The target is ribonuclease H from the bacterium Coxiella burnetii, possibly a single domain of it. Enzymes of this family cut the RNA strand of RNA-DNA hybrids. The binder is a minibinder of 69 residues. Every structure and every change in binding described here is calculated by a model, and nothing has been measured in the laboratory.

Target sequence: MAKQEQNIVYLYCDGACRGNPGPGGWGVLLRYNQHERQLHGGVANTTNNQMELTAAIEGLKSLKKPCQVVVTTDSQYLRRGITEWLPVWKRRGWRTSNKKPVKNQPLWETLEREVERHTIVWHWVKGHSGHAENEIADELANRGIDEVLKRGVQ

Starting binder sequence: NNNSSGSKSKKELKEERKERKMFILEARYLLKAKRLKRAYKKTGDPELLKQLKEAKKSYKKELKKIKAQ

Predicted starting complex, target first:
Amino acid sequence: MAKQEQNIVYLYCDGACRGNPGPGGWGVLLRYNQHERQLHGGVANTTNNQMELTAAIEGLKSLKKPCQVVVTTDSQYLRRGITEWLPVWKRRGWRTSNKKPVKNQPLWETLEREVERHTIVWHWVKGHSGHAENEIADELANRGIDEVLKRGVQ
Amino acid sequence: NNNSSGSKSKKELKEERKERKMFILEARYLLKAKRLKRAYKKTGDPELLKQLKEAKKSYKKELKKIKAQ
């Protein structure tokens, strides 16, 4: 019991975007065994939904071995995709009820592969609910945006 | 008492600690339940259903302790 609980990775992720499309960023805070890692990145032309997906993907990809992971996010897009849409999309060959291709399908497929590689529990929180870890992830996502904008000005 | 956040009251800080304890407890339970359900799906072993029931019972007991604090 104690060893299994010490092997739990707590992953906090957030995405942000200025515009739709526009410059965006993603941020990840990882905590495990008294250790912490912070990850972030930016994309010049993207959407908020793409950055929310990318944050979760990059956090999970950074874990090189299968882990037990608790993913905390305030993303309603991730919540609905994971709990409502993904099971239906897989059954229907990645088509919406209108028979159109699923938006962001490559990112959703990548996320699903990472989720299957690990043992995941999702922790859905309200945005700006005072969770310090999610505030750090948000700051990291905005740092990613700032870095993209700085590169564009130079 | 250490108010690490500006403007947060002692009552708000205590409630945050309680919520974090409940979150960690729930996460540990859900991960264990997921492992047991996967193993049961593979094997059909009824002992795994018994273990799942026991895990839920233990979770509820510990949750009540935290809420009473």

The site on the target is a mixed surface. Its strands supply Tyr10, Gln68, Val70, Thr119, Ile120, Val121 and His123, its helices supply Gln4, Glu5, Val115 and Glu116, and Ile8 and His118 sit in loops. Greasy side chains such as Val70 and Val121 therefore lie close to polar ones, with acidic residues at Glu5 and Glu116.

The binder meets this surface with its first helix. In the starting model, Phe23 covers Tyr10, Val70 and His123, while Ala27 sits against Val70. Leu30 rests on Val121, and Leu31 reaches Ile8, Gln68, Thr119 and Val121. Around them, Arg20 forms a salt bridge with Glu133, Arg28 lies along Glu5, Lys34 touches Thr119 and hydrogen-bonds to the backbone of Ile120, and Arg38 hydrogen-bonds to Thr119. Each round below mutates the parent sequence, meaning the best binder so far.

## Round 1: Phe23→Val

Phe23 is on the binder's first helix, with its ring against the target's Tyr10, Val70 and His123. The mutation keeps the position greasy but makes it smaller and removes the ring.

With Phe23→Val installed, the binder is predicted to be inferior, and the parent sequence stays as it was. The model finds no reliable placement for the variant, so its contacts can't be read. A likely reason is that valine is too small to cover the surface that phenylalanine fills.

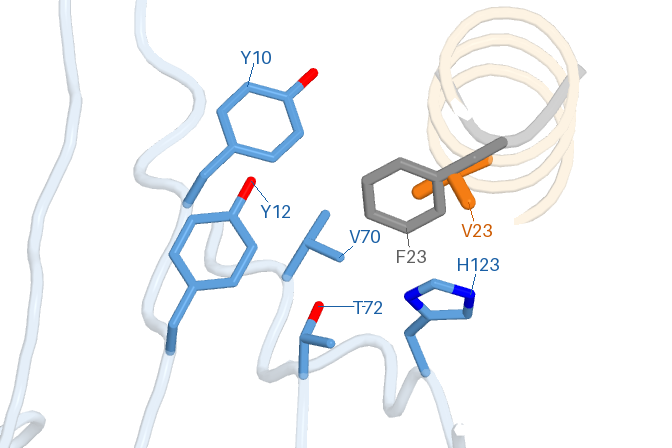
Phe23→Val, with the old side chain in gray, the new one in orange and the target's Tyr10, Tyr12, Val70, Thr72 and His123 in blue. Dashes in these pictures mark polar contacts in a single prediction; the discussion ignores those that don't recur across predictions.

## Round 2: Lys8→Arg + Arg35→Asn + Arg38→Lys

Lys8 has no lasting contact with the target. Arg35 only grazes Gln4 and Gln68, and Arg38 hydrogen-bonds to Thr119.

When the three mutations are introduced, the modelled complex is no different in strength, and the parent sequence is kept. Asn35 now hydrogen-bonds to Gln68, but Lys38 merely brushes Thr119, and Arg8 has only a marginal touch on Gly130. The gain at 35 and the loss at 38 may cancel out, though the combination can't show this.

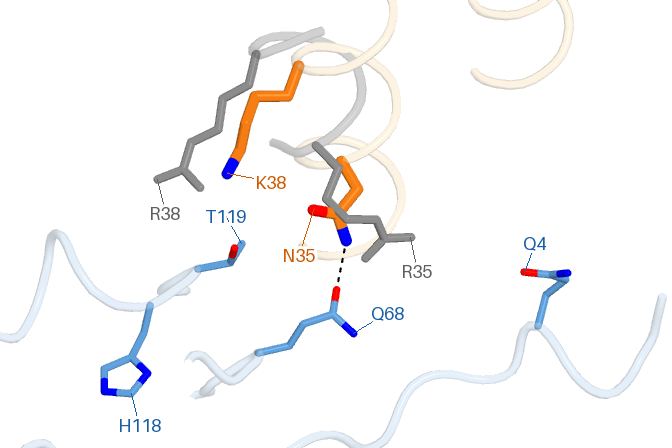
Arg35→Asn and Arg38→Lys beside the target's Gln4, Gln68, His118 and Thr119.

## Round 3: Arg20→Tyr + Ala27→Leu + Lys32→Ile

Arg20 holds the salt bridge to Glu133, Ala27 sits against Val70, and Lys32 just reaches Met1. All three mutations bring in larger or greasier side chains.

Binding to the target under this trio is predicted to be severely impaired, and the parent sequence is unchanged. The model can't place the binder with any certainty. Tyrosine has no charge with which to replace the salt bridge, but with three mutations made together, the contacts don't show which one does the harm.

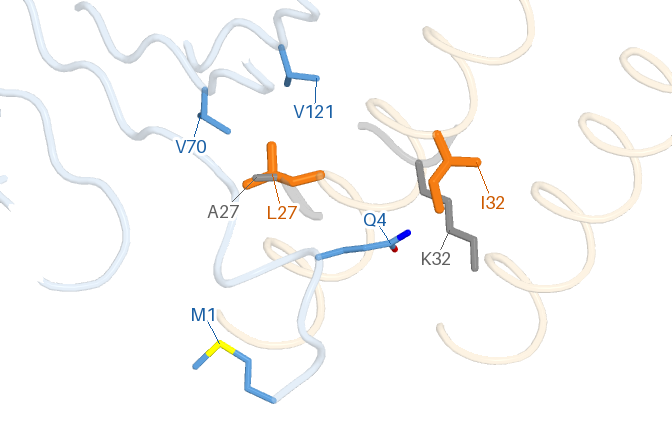
Ala27→Leu and Lys32→Ile near the target's Met1, Gln4, Val70 and Val121.

## Round 4: Leu30→Arg

Leu30 rests against Val121 on a strand of the target. The mutation swaps a purely greasy side chain for a long, positively charged one.

With Leu30→Arg installed, the binder is predicted to be superior, and it becomes the parent sequence. Arg30 still lies against Val121 and adds a hydrogen bond to the backbone of Trp122. Elsewhere, Arg35 settles on Gln68, while Arg20 comes close to the target's Arg31, a pairing of like charges. The gain probably comes from arginine's length, which lets it keep the greasy contact and add a polar one.

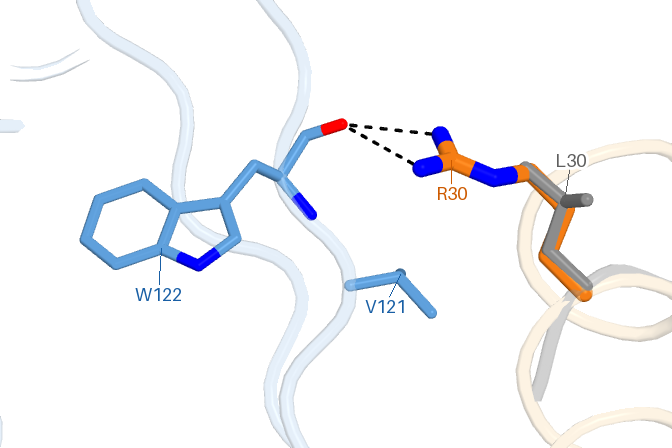
Leu30→Arg beside the target's Val121 and Trp122.

## Round 5: Ala27→Val + Lys34→Ile + Arg35→Lys

In the new parent sequence, Ala27 has only slight contact with Tyr10 and Val70. Lys34 touches Thr119 and hydrogen-bonds to the backbone of Ile120, and Arg35 both hydrogen-bonds to Gln68 and lies against it.

When these mutations are introduced, the complex with the target is predicted to be tighter, and all three are carried forward. Val27 now sits firmly on Val70. Ile34 keeps Thr119 but gives up the hydrogen bond, and Lys35 keeps Gln68 and adds Thr119. The binder also shifts on the surface: Arg38 gains a hydrogen bond to the backbone of His118, Arg20 loses Glu133 and moves away from Arg31, and Phe23 loses Tyr10. Fuller greasy contact may outweigh the lost polar bonds, but the three mutations can't be separated.

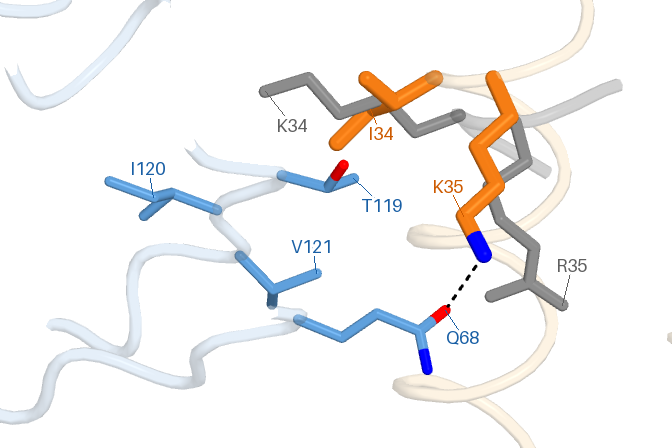
Lys34→Ile and Arg35→Lys with the target's Gln68, Thr119, Ile120 and Val121.

## Round 6: Ile24→Met + Arg28→Leu

After the shift, neither Ile24 nor Arg28 has a lasting contact with the target. Both lie on the side of the helix near Gln4 and Glu5.

Binding to the target under this pair is predicted to be improved, and both mutations join the parent sequence. Met24 now rests on Glu5, and Leu28 on Gln4 and Glu5. These target residues are polar at their tips but have carbon chains that greasy side chains can lie against, which is a plausible source of the gain. How the two mutations share it is unknown.

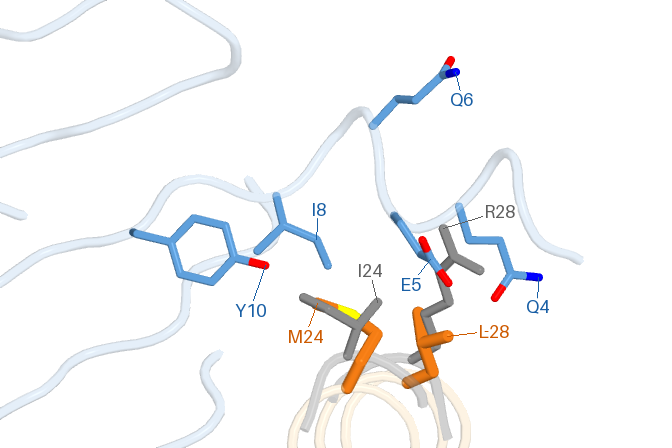
Ile24→Met and Arg28→Leu near the target's Gln4, Glu5, Gln6, Ile8 and Tyr10.

## Round 7: Arg38→His

By now Arg38 is busy. It hydrogen-bonds to the backbone of Val115 and His118, lies against Glu116 and forms a salt bridge with it.

With Arg38→His installed, the binder is predicted to be inferior, and the parent sequence keeps its arginine. His38 makes no lasting contact, and Lys35 also loses its hold on Thr119. Histidine is shorter and usually carries little charge at neutral pH, so it is probably a poor partner for Glu116.

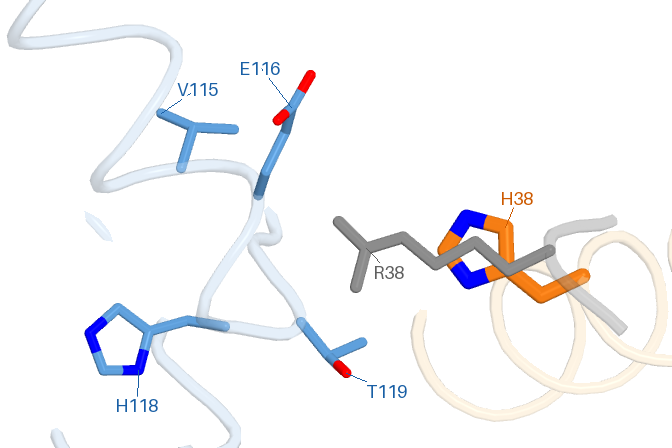
Arg38→His beside the target's Val115, Glu116, His118 and Thr119.

## Round 8: Met24→Leu + Arg30→Ala + Arg38→Asn

Met24 rests on Glu5 and Arg30 on Val121, the latter no longer bonded to Trp122. Arg38 holds Glu116 and the two backbone sites.

When this trio is introduced, the complex with the target is predicted to be far weaker, and the parent sequence stands. Leu24 still reaches Glu5 and Ala30 still touches Val121, but Asn38 has no steady contact. Asparagine is short and uncharged, so the loss at 38 probably contributes, though the other two mutations may add to it.

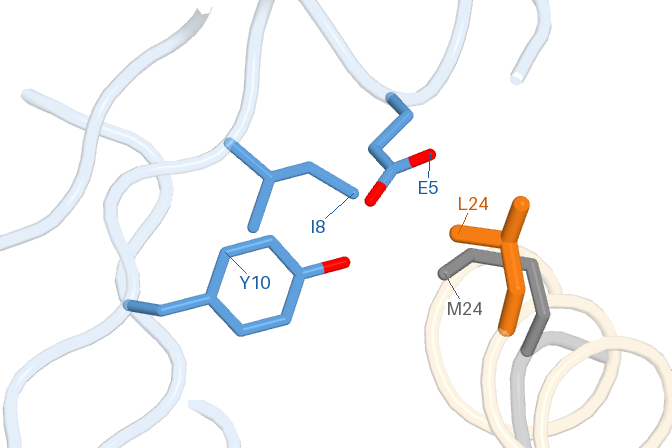
Met24→Leu near the target's Glu5, Ile8 and Tyr10.

## Round 9: Leu28→Val + Arg38→Ala

Leu28 lies over Gln4 and Glu5, and Arg38 keeps its bonds around Glu116. Both mutations shorten the side chain.

Binding to the target under this pair is predicted to be badly impaired, and neither mutation is kept. Val28 and Ala38 both lose their contacts, and Lys35 again lets go of Thr119. The simplest reading is that both side chains are now too short, but the pair doesn't show how much each one costs.

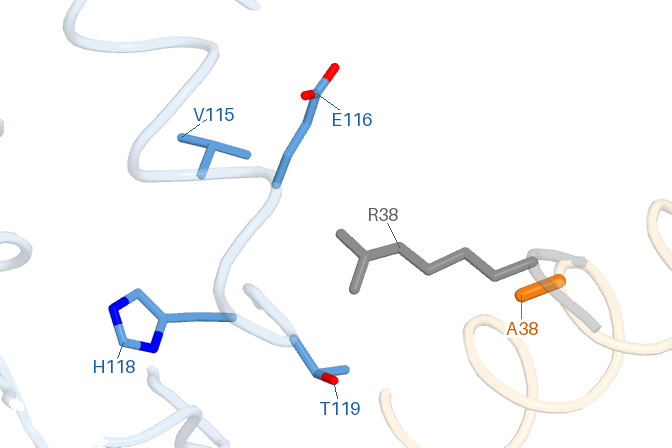
Arg38→Ala beside the target's Val115, Glu116, His118 and Thr119.

## Round 10: Arg30→Tyr + Ile34→Tyr

Arg30 lies against Val121, and Ile34, one helical turn further on, against Thr119. The mutations put an aromatic ring at each position.

With both tyrosines installed, the binder is predicted to be far inferior, and the parent sequence is unchanged. No dependable placement emerges. Two bulky rings may be too much for this part of the interface, but there are no contacts to confirm it.

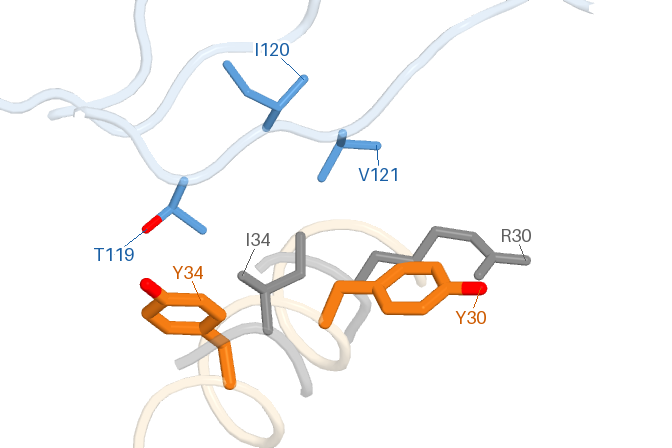
Arg30→Tyr and Ile34→Tyr near the target's Thr119, Ile120 and Val121.

## Round 11: Phe23→Tyr + Arg30→Phe + Ile34→Phe

Phe23 now touches mainly His123, with Arg30 on Val121 and Ile34 on Thr119. Here Phe23 gains a hydroxyl group, and the other two positions become phenylalanine.

When the three mutations are introduced, the complex is predicted to be far weaker, and none is carried forward. Once more the model can't settle the binder on the surface. Bulk at 30 and 34 is again a possible cause, but the part played by Tyr23 can't be told apart.

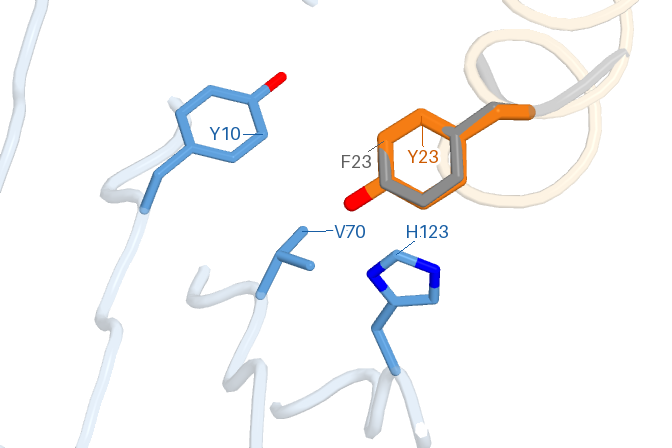
Phe23→Tyr, laid onto the earlier design's pose, with the target's Tyr10, Val70 and His123.

## Round 12: Arg38→Glu

Arg38 still pairs with Glu116 and bonds to the backbone of Val115 and His118. This single mutation reverses its charge.

Binding to the target under Arg38→Glu is predicted to be severely impaired, and the arginine stays. Glu38 has no lasting contact, and Lys35 loses Thr119. A negative side chain facing the negative Glu116 is likely to be repelled.

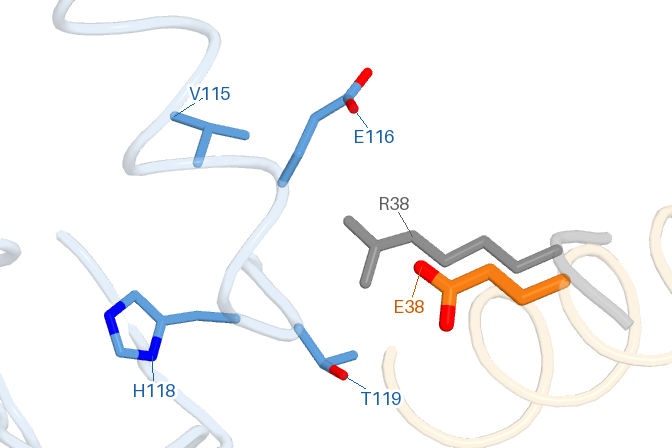
Arg38→Glu beside the target's Val115, Glu116, His118 and Thr119.

## Round 13: Leu31→Met + Lys35→Ala + Arg38→Lys

Leu31 touches Ile8, Gln68, Thr119 and Val121. Lys35 hydrogen-bonds to Gln68 and lies against it and Thr119, and Arg38 keeps its contacts around Glu116.

With this trio installed, the binder is predicted to be inferior, and the parent sequence remains. Met31 keeps all of leucine's contacts and adds Val69. Ala35, however, touches nothing steadily, and Lys38 retains only the hydrogen bond to the backbone of His118. The lost polar contacts at 35 and 38 probably outweigh the small gain at 31.

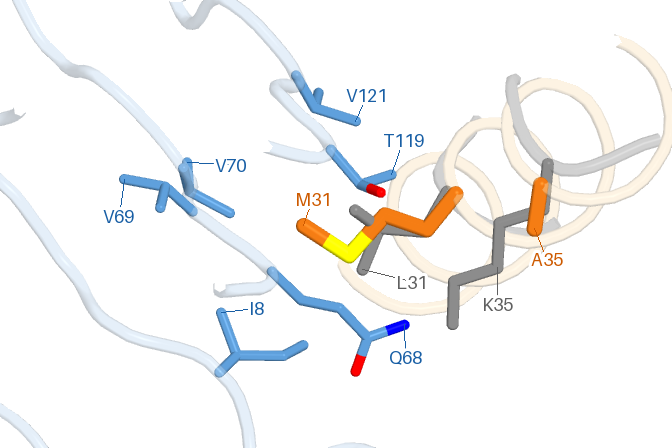
Leu31→Met and Lys35→Ala with the target's Ile8, Gln68, Val69, Val70, Thr119 and Val121.

## Round 14: Leu31→Ala + Lys35→Tyr

Leu31 has the broadest greasy contact in the interface, and Lys35 works beside it on Gln68 and Thr119. One mutation removes bulk, and the other adds a ring.

When the pair is introduced, the complex with the target is predicted to be far weaker, and the parent sequence is kept. The variant has no trustworthy placement. Alanine is probably too small to cover what leucine covers, though Tyr35 may also do harm.

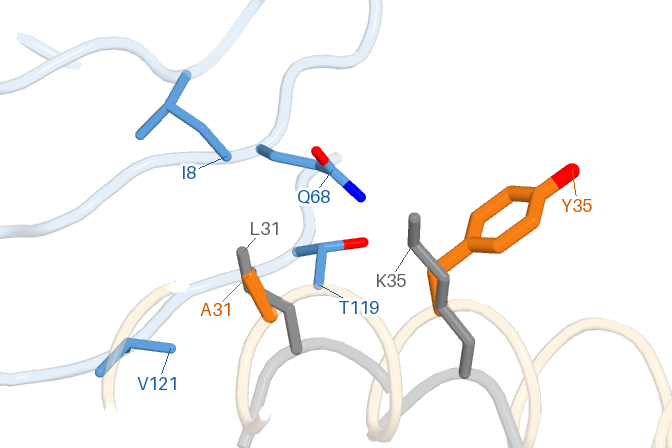
Leu31→Ala and Lys35→Tyr with the target's Ile8, Gln68, Thr119 and Val121.

## Round 15: Phe23→Lys + Met24→Glu + Leu31→Glu

Phe23 sits on His123, Met24 on Glu5, and Leu31 on its patch of four target residues. All three greasy side chains become charged.

Binding to the target under these mutations is predicted to be severely impaired, and all three are dropped. The model offers no firm placement. Charged groups are costly to bury against greasy surface, which probably explains much of the loss, but not which mutation matters most.

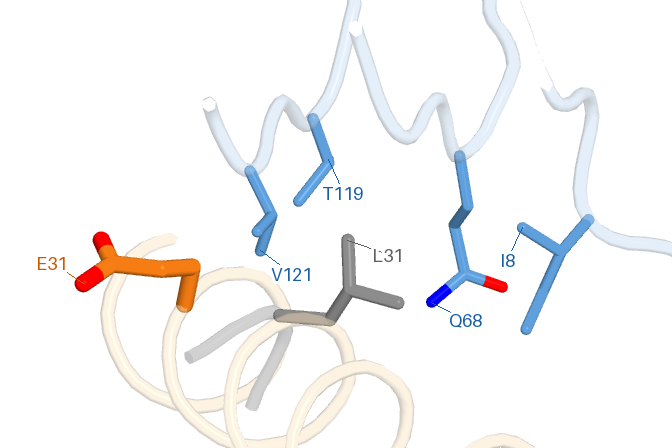
Leu31→Glu with the target's Ile8, Gln68, Thr119 and Val121.

## Round 16: Arg38→Leu

Arg38 is once more the residue in question, with its salt bridge to Glu116 and its hydrogen bonds to the backbone of Val115 and His118. Leucine keeps some bulk but has no charge.

With Arg38→Leu installed, the binder is predicted to be inferior, and the parent sequence keeps Arg38. Leu38 makes no steady contact. It can form neither the salt bridge nor the hydrogen bonds, which probably accounts for the loss.

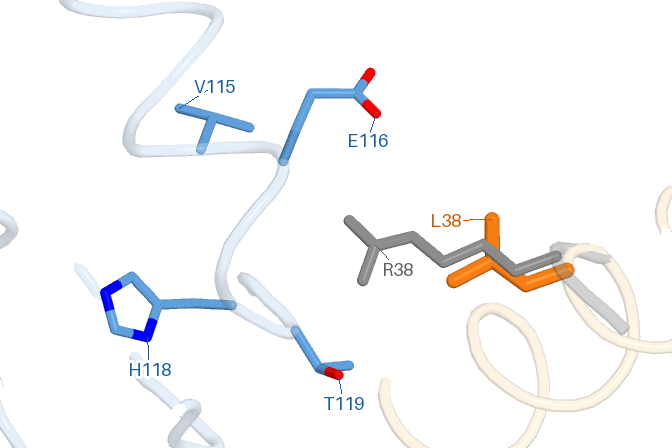
Arg38→Leu beside the target's Val115, Glu116, His118 and Thr119.

## The best design

The best design is the parent sequence that came out of round 6. It differs from the start by Ile24→Met, Ala27→Val, Arg28→Leu, Leu30→Arg, Lys34→Ile and Arg35→Lys, and it is predicted to bind far better than the starting binder.

Final binder sequence: NNNSSGSKSKKELKEERKERKMFMLEVLYRLKAIKLKRAYKKTGDPELLKQLKEAKKSYKKELKKIKAQ

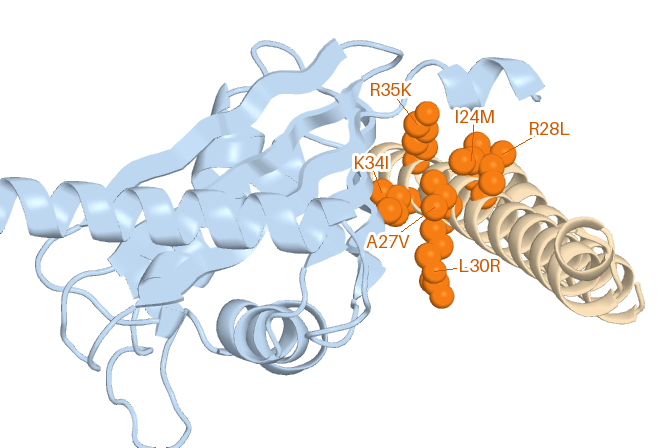
The whole final complex, with the target in pale blue, the binder in pale orange and the side chains that differ from the start as orange spheres.

## What this target wants from a binder

The predictions favor one helix that lays a greasy stripe across the target's strands and ends in a positive charge.

Position 38 gives the clearest lesson. It wants arginine, which pairs with Glu116 and bonds to the backbone of Val115 and His118. Histidine, leucine and glutamate each lose on their own, with glutamate much the worst.

Position 23 favors phenylalanine. Valine alone is worse, while tyrosine and lysine fail only in company. Position 31 favors a long greasy side chain. Leucine serves well and methionine keeps its contacts, whereas alanine and glutamate appear only in combinations that fail badly.

Position 30 favors arginine over leucine, a result from a single mutation. Aromatic rings there have been tried only together with rings at 34, and both attempts do very poorly.

The remaining preferences come from grouped mutations and are less certain. Valine at 27 suits Val70, isoleucine at 34 suits Thr119, and lysine at 35 serves both Gln68 and Thr119. Methionine at 24 and leucine at 28 lie along Gln4 and Glu5, where valine at 28 seems too short.

What to avoid, on these predictions, is negative charge near Glu116, short side chains where reach is needed, and, more tentatively, bulky rings at 30 and 34 or charge within the greasy stripe.